# Tuning a nanobody against a TetR-family regulator

The target is a TetR-family transcriptional regulator from Bacillota, possibly a single domain of it. The nanobody binds, in the models, a helical surface that mixes hydrophobic, polar and charged side chains. All structures and binding effects here are computed predictions, not experimental measurements.

Target sequence: MDESIKDEILQAAKEEFLTFGYQEASMRNIASKAKLTTGSLYYRFIDKAELFDAIVGQDASNLLNMFIQAQENFATFSVMKQIKEMESYTHFKMKEMIDYIYNHFDSFQLIICKSNGSKYEYFIDSMVDIEVKNTKRFIQDLKKKNIPVHDVDDNLNHILCTSLFRAIFEVVVHQMQKKEAIEYIDKVYRFYEVGWMELLGVKF

Starting nanobody: EVQLQASGGGLVQAGGSLRLSCAASRSIDSKQVLGWYRQAPGKQRELVASIYPFDVLQYPDSVKGRFAISRDNAENTVYLQMNSLKPEDTAVYYCNTRRLGRRDFWGQGTQVTVSS

Predicted complex (target, then binder):
Amino acid sequence: MDESIKDEILQAAKEEFLTFGYQEASMRNIASKAKLTTGSLYYRFIDKAELFDAIVGQDASNLLNMFIQAQENFATFSVMKQIKEMESYTHFKMKEMIDYIYNHFDSFQLIICKSNGSKYEYFIDSMVDIEVKNTKRFIQDLKKKNIPVHDVDDNLNHILCTSLFRAIFEVVVHQMQKKEAIEYIDKVYRFYEVGWMELLGVKF
Amino acid sequence: EVQLQASGGGLVQAGGSLRLSCAASRSIDSKQVLGWYRQAPGKQRELVASIYPFDVLQYPDSVKGRFAISRDNAENTVYLQMNSLKPEDTAVYYCNTRRLGRRDFWGQGTQVTVSS
């Protein structure tokens, strides 16, 4: 495929998806915007899902993998180091992820706001799932070290992790400037950190 | 509710390969996290490989580059290809699936033994 034609198709597809969302975006409209016949477009891309993947797939995978790696690295710390360094480590990794989001902002507008009907509509839920699993591991590790910790049932853990990530991604929904987004997320994260300290009965 | 049946374990010499299979009784789709875990005697069950939605793969450093997880949605099967096996890979291997926000479902384990 000619790189110039591919770039024109992807730009046309991005505009269509940003305007109408995944479900309502039209292969016919994309072909028209790229100055191609619909048949010529289908020859290059089998369907809407392949086009959407080509636009957002690498960015979705990169951010999710950054989050997984941050969690795995944190899990290599001793429990006492995890308690001592949780705030600073999380703050640093959150800023790295915010930088990535803002360097690829159109992709995350699509993923967060325009992906309903695609496999990417579950992106935030995937991050929530990772956080829920790692919170459970942390609590069990505290218990194994005989550190007093309150139990948190699975439903509450999931509810709180969901609310955290939904709040964080509001910066994309509201299209906040990066500096404003960092200040917003710092406050949201601090709110949840204090709440978790109280819920677990552990001082970080 | 979902039943998972793992198979393909056995005895293999160090440096060898094995392929584990896990058949699911229900459809595997893009809303599920799929994984393989292992447990050696006297040790905790540990993650070996997982597939998150969008085909994001997770491997611990101990197996990265040697193990590969994959899935076949048409056959409702999850695979673990294990290459360059080491004696420390000896364990019971378990497959696992989880819909996002739901509890885990575990398969029966399959024994893998790597002799030096």

Numbering runs sequentially along each chain, without an antibody numbering scheme. Every mutation is in the binder, and each mutant is compared with the baseline, the best design so far.

## 1. F54W

Is F54W, in CDR2, predicted to hurt binding? Yes, it hurts. F54 sits among target L64, K119, Y120 and F123. Tryptophan keeps these neighbors and reaches target S126, but its larger ring may fit the space less comfortably.

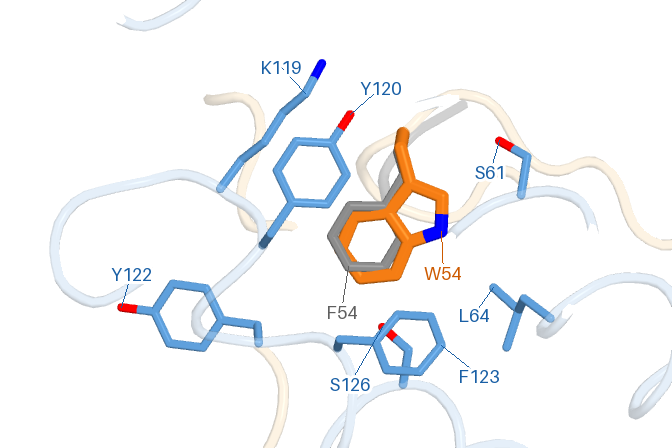
F54W near target L64, K119, Y120, F123 and S126, with the old side chain gray, the new one orange and target residues blue. Only one of the repeated predictions is pictured each time, with dashes for its possible hydrogen bonds; the text counts only contacts that most of the models share.

## 2. R98Y

What is the expected binding outcome of R98Y, in CDR3? Probably little change. Arginine's salt bridge to target D129 gives way to tyrosine packing against target K133. Binder P53 and V56 gain contacts while Q58 and L100 lose some, so the exchanges may roughly cancel. The baseline keeps R98.

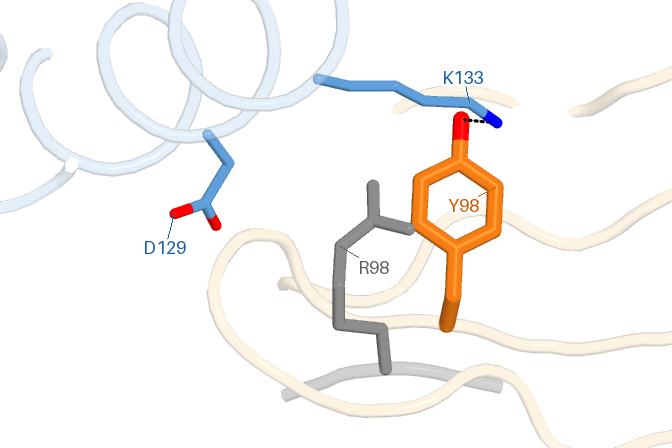
R98Y with target D129 and K133.

## 3. R98P

Does R98P cost us any predicted binding? Yes, the mutant is weaker, and no reliable pose emerges. Since tyrosine is tolerated, losing the D129 salt bridge seems an insufficient explanation. Proline may distort the backbone of CDR3.

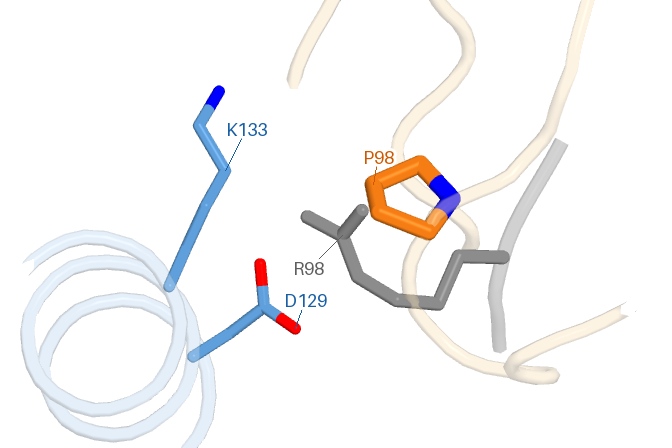
R98P laid onto the earlier design's pose, with target D129 and K133.

## 4. K31R

With K31R in CDR1, would you expect a stronger or weaker binder? Stronger, and this becomes the baseline. Lysine lies against target Y122 and hydrogen-bonds to it; arginine keeps only the packing. Its flat guanidinium group may suit the aromatic ring, though the contacts alone do not explain the gain.

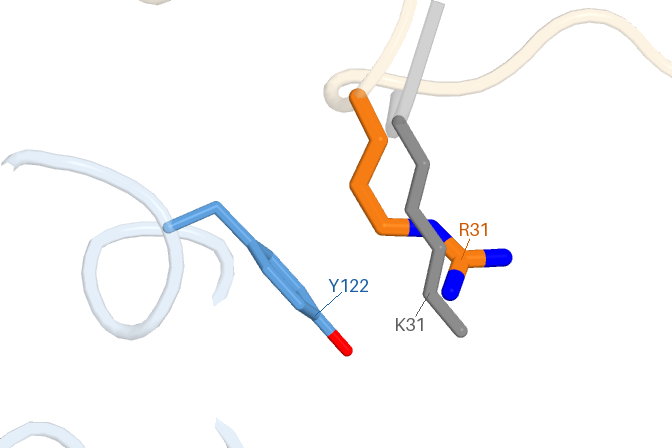
K31R beside target Y122.

## 5. L57I

Does L57I, in CDR2, hurt modelled binding? No, it is essentially unchanged. Leucine only grazes target N65, and isoleucine makes no lasting contact, so little seems to be at stake. L57 stays.

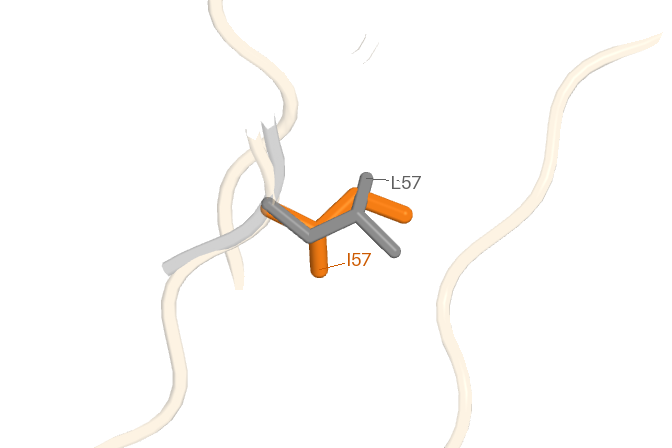
L57I, with no target residue close enough to draw.

## 6. G101V

What outcome is expected from G101V, in CDR3? Probably diminished binding. Glycine's backbone hydrogen-bonds to target D129. Valine packs against target D129 and H158 but loses that bond, perhaps because a branched side chain restricts the loop's shape.

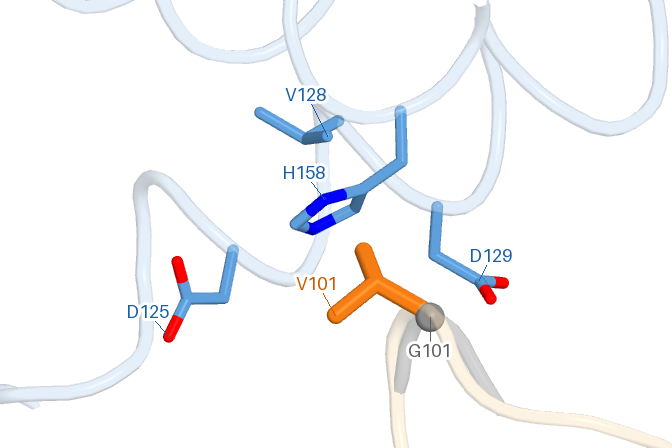
G101V near target D129 and H158.

## 7. F54L

Does F54L cost anything in predicted binding? Yes, a great deal. Leucine retains the backbone hydrogen bond to target S61 and touches K119 and Y120, but no longer reaches L64 or F123. Binder G101 also loses its bond to target D129, while binder Y52 and K64 gain bonds to D129 and Q69. Together with F54W, this suggests a space sized for phenylalanine.

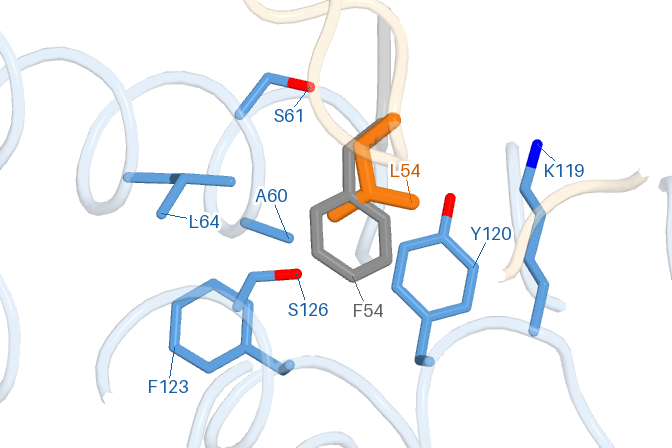
F54L among target S61, L64, K119, Y120 and F123.

## 8. D104E

Would D104E, in CDR3, give a stronger or weaker binder in the model? Weaker. Both acids form a salt bridge with target K133, so the contacts leave the loss unexplained. Glutamate's extra length and flexibility may be a poorer match.

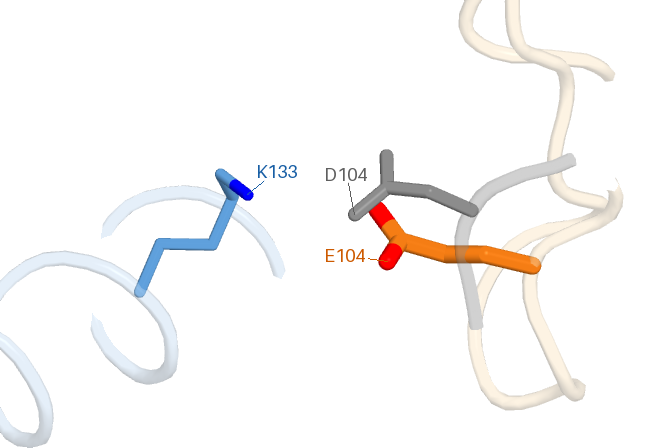
D104E beside target K133.

## 9. V33G

Is V33G, in CDR1, expected to hurt binding? Yes, severely, and the mutant has no dependable pose. Valine only brushes target D129, so its value may lie in supporting the binder's own loops, which flexible glycine would do poorly.

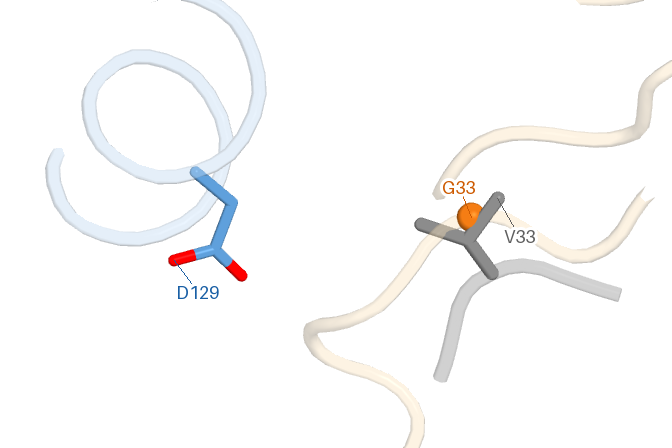
V33G near target D129.

## 10. Q58E

What is the predicted outcome of Q58E, in CDR2? Probably reduced binding. Glutamine hydrogen-bonds to target E72, whereas glutamate puts a negative charge beside that acid. Repulsion may outweigh its new salt bridge to target K133 and packing against I68. Binder Y52 gains contacts, but S30, V56 and G101 lose some.

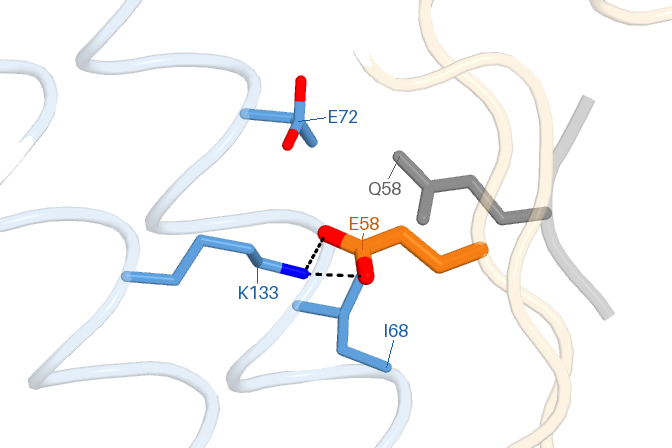
Q58E with target I68, E72 and K133.

## 11. S30F and Y52F

Do S30F in CDR1 and Y52F in CDR2 together cost any predicted binding? No, they gain binding, and both enter the baseline. Serine touches target K119, while F30 also reaches Y122. F52 keeps tyrosine's packing against target I68 and I130, hydrophobic partners with no need for a hydroxyl. Either mutation, or both, could account for the gain.

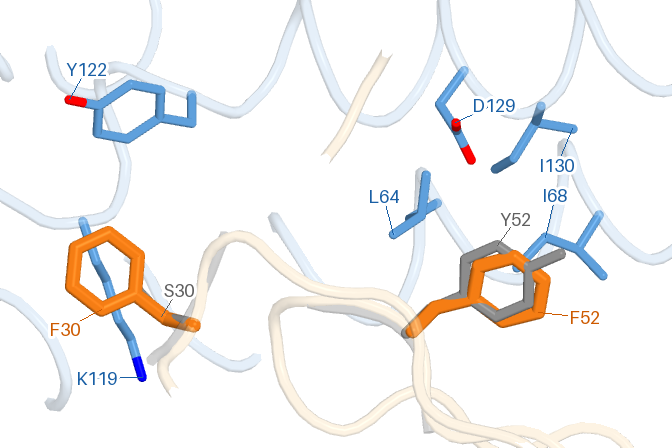
S30F and Y52F with target I68, K119, Y122 and I130.

## 12. F30L

If F30L were made, would you predict a stronger or weaker binder? Much weaker. Leucine still touches target K119 but loses Y122, as serine also fails to reach it. This suggests that the aromatic ring matters at position 30, although it does not tell us what Y52F contributes.

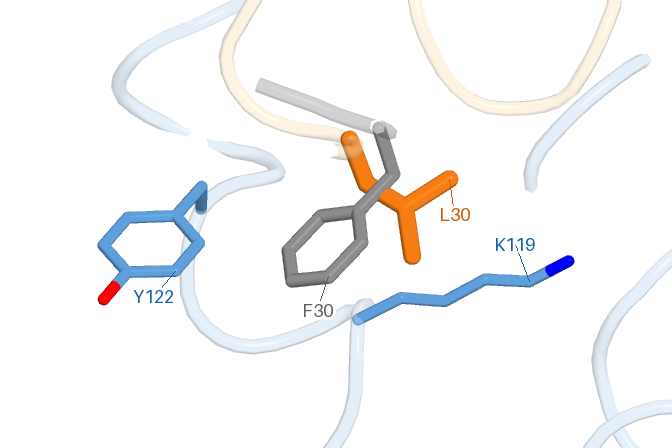
F30L beside target K119 and Y122.

## 13. R102Y and D104Q

Do R102Y and D104Q, both in CDR3, hurt predicted binding? Yes, badly. Neither original residue holds a steady target contact in this baseline. Y102 gains packing against target H158, and Q104 makes no stable contact. The contacts do not explain the loss, and neither mutation can be singled out.

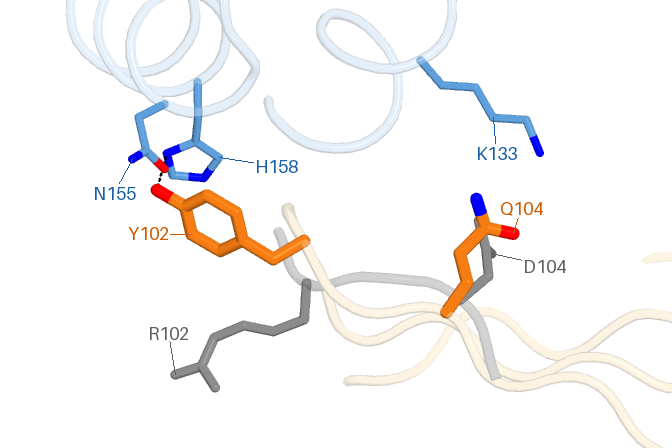
R102Y and D104Q near target K133, N155 and H158.

## 14. G101A and D104E

What is the expected outcome of G101A with D104E? Probably a large loss of binding. Alanine only skims target D129, without glycine's backbone bond, and neither acid at 104 engages the target steadily. Binder F54, Q58 and R98 also lose contacts with target L64, E72 and D129, respectively. Both mutations could contribute, since G101V and D104E each fare worse alone.

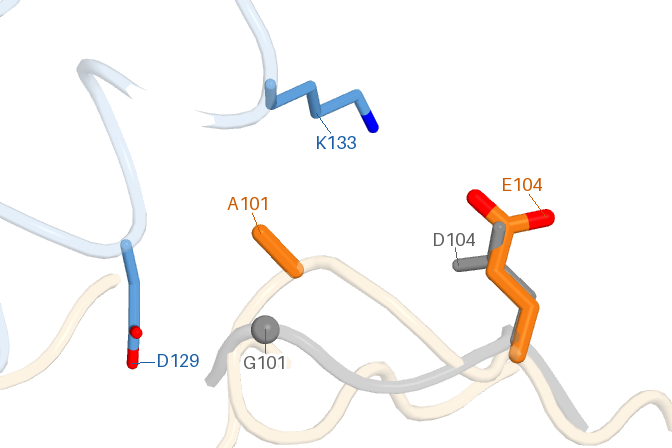
G101A and D104E with target D129 and K133, the old binder laid onto the new pose.

## 15. V56I and R98Q

Do V56I in CDR2 and R98Q in CDR3 cost us modelled binding? Yes, heavily, and the pose becomes uncertain. V56 nestles against target S61, L64, N65 and I68, while R98 forms its salt bridge to D129 near the like charge of K133. Isoleucine may crowd its site, and glutamine offers neither arginine's charge nor tyrosine's ring, but their effects cannot be separated.

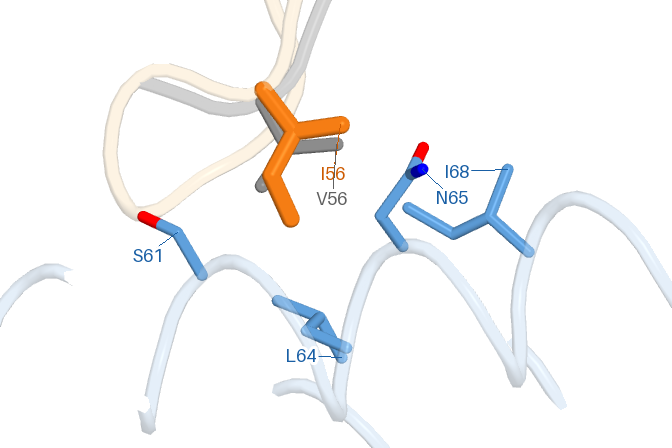
V56I among target S61, L64, N65 and I68.

## 16. Q32H

With Q32H in CDR1, would you expect a stronger or weaker binder? Stronger, and the baseline takes it up. Neither residue contacts the target consistently, so the interface offers no direct explanation. Histidine might help position neighboring F30 and R31.

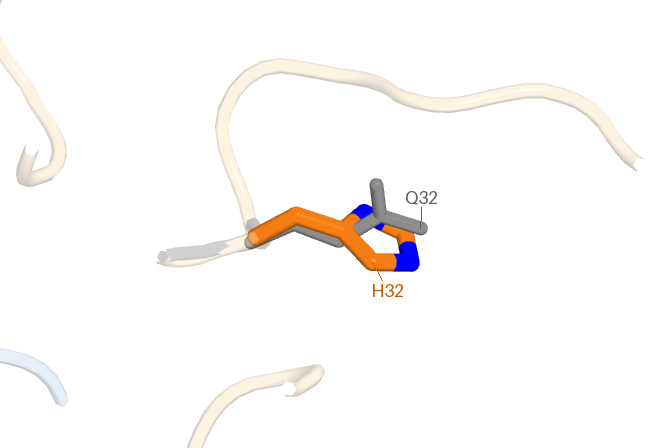
Q32H, with no target residue near enough to show.

## The best design

The last mutant is the best overall, carrying S30F, K31R, Q32H and Y52F. It is predicted to bind far better than the starting nanobody, with a confidently modelled interface.

Final sequence: EVQLQASGGGLVQAGGSLRLSCAASRSIDFRHVLGWYRQAPGKQRELVASIFPFDVLQYPDSVKGRFAISRDNAENTVYLQMNSLKPEDTAVYYCNTRRLGRRDFWGQGTQVTVSS

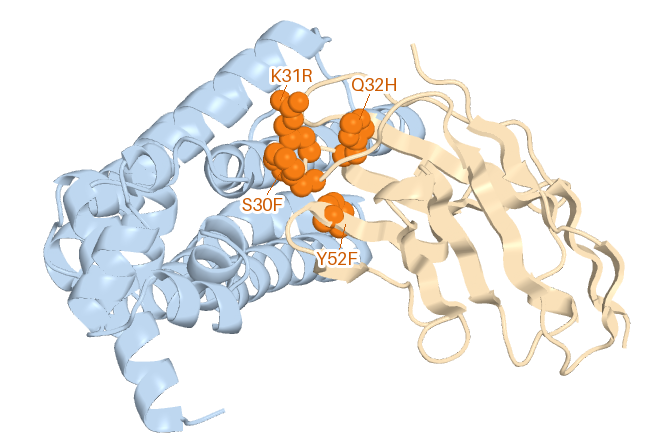
The final complex, with the target pale blue, the binder pale orange and side chains that differ from the start as orange spheres.

## What the predictions favor

The predictions favor well-fitted aromatic rings: binder F54 among target L64, K119, Y120 and F123, and binder F30 against K119 and Y122. Arginine is preferred to lysine at 31, also against Y122. Binder F52 and V56 cover the hydrophobic surface around target I68, though neither is tested alone.

Around target D129, the models favor glycine at binder 101 for its backbone bond, with L100 packed alongside. Position 98 accepts arginine or tyrosine, and aspartate beats glutamate at 104, near target K133. Binder H32 and V33 appear to help indirectly.

The predictions argue against leucine at 30 or 54, tryptophan at 54, glycine at 33, proline at 98, a side chain at 101, and an acid at 58 beside target E72. Added contacts do not guarantee better predicted binding; side-chain size, charge and loop shape all appear to matter.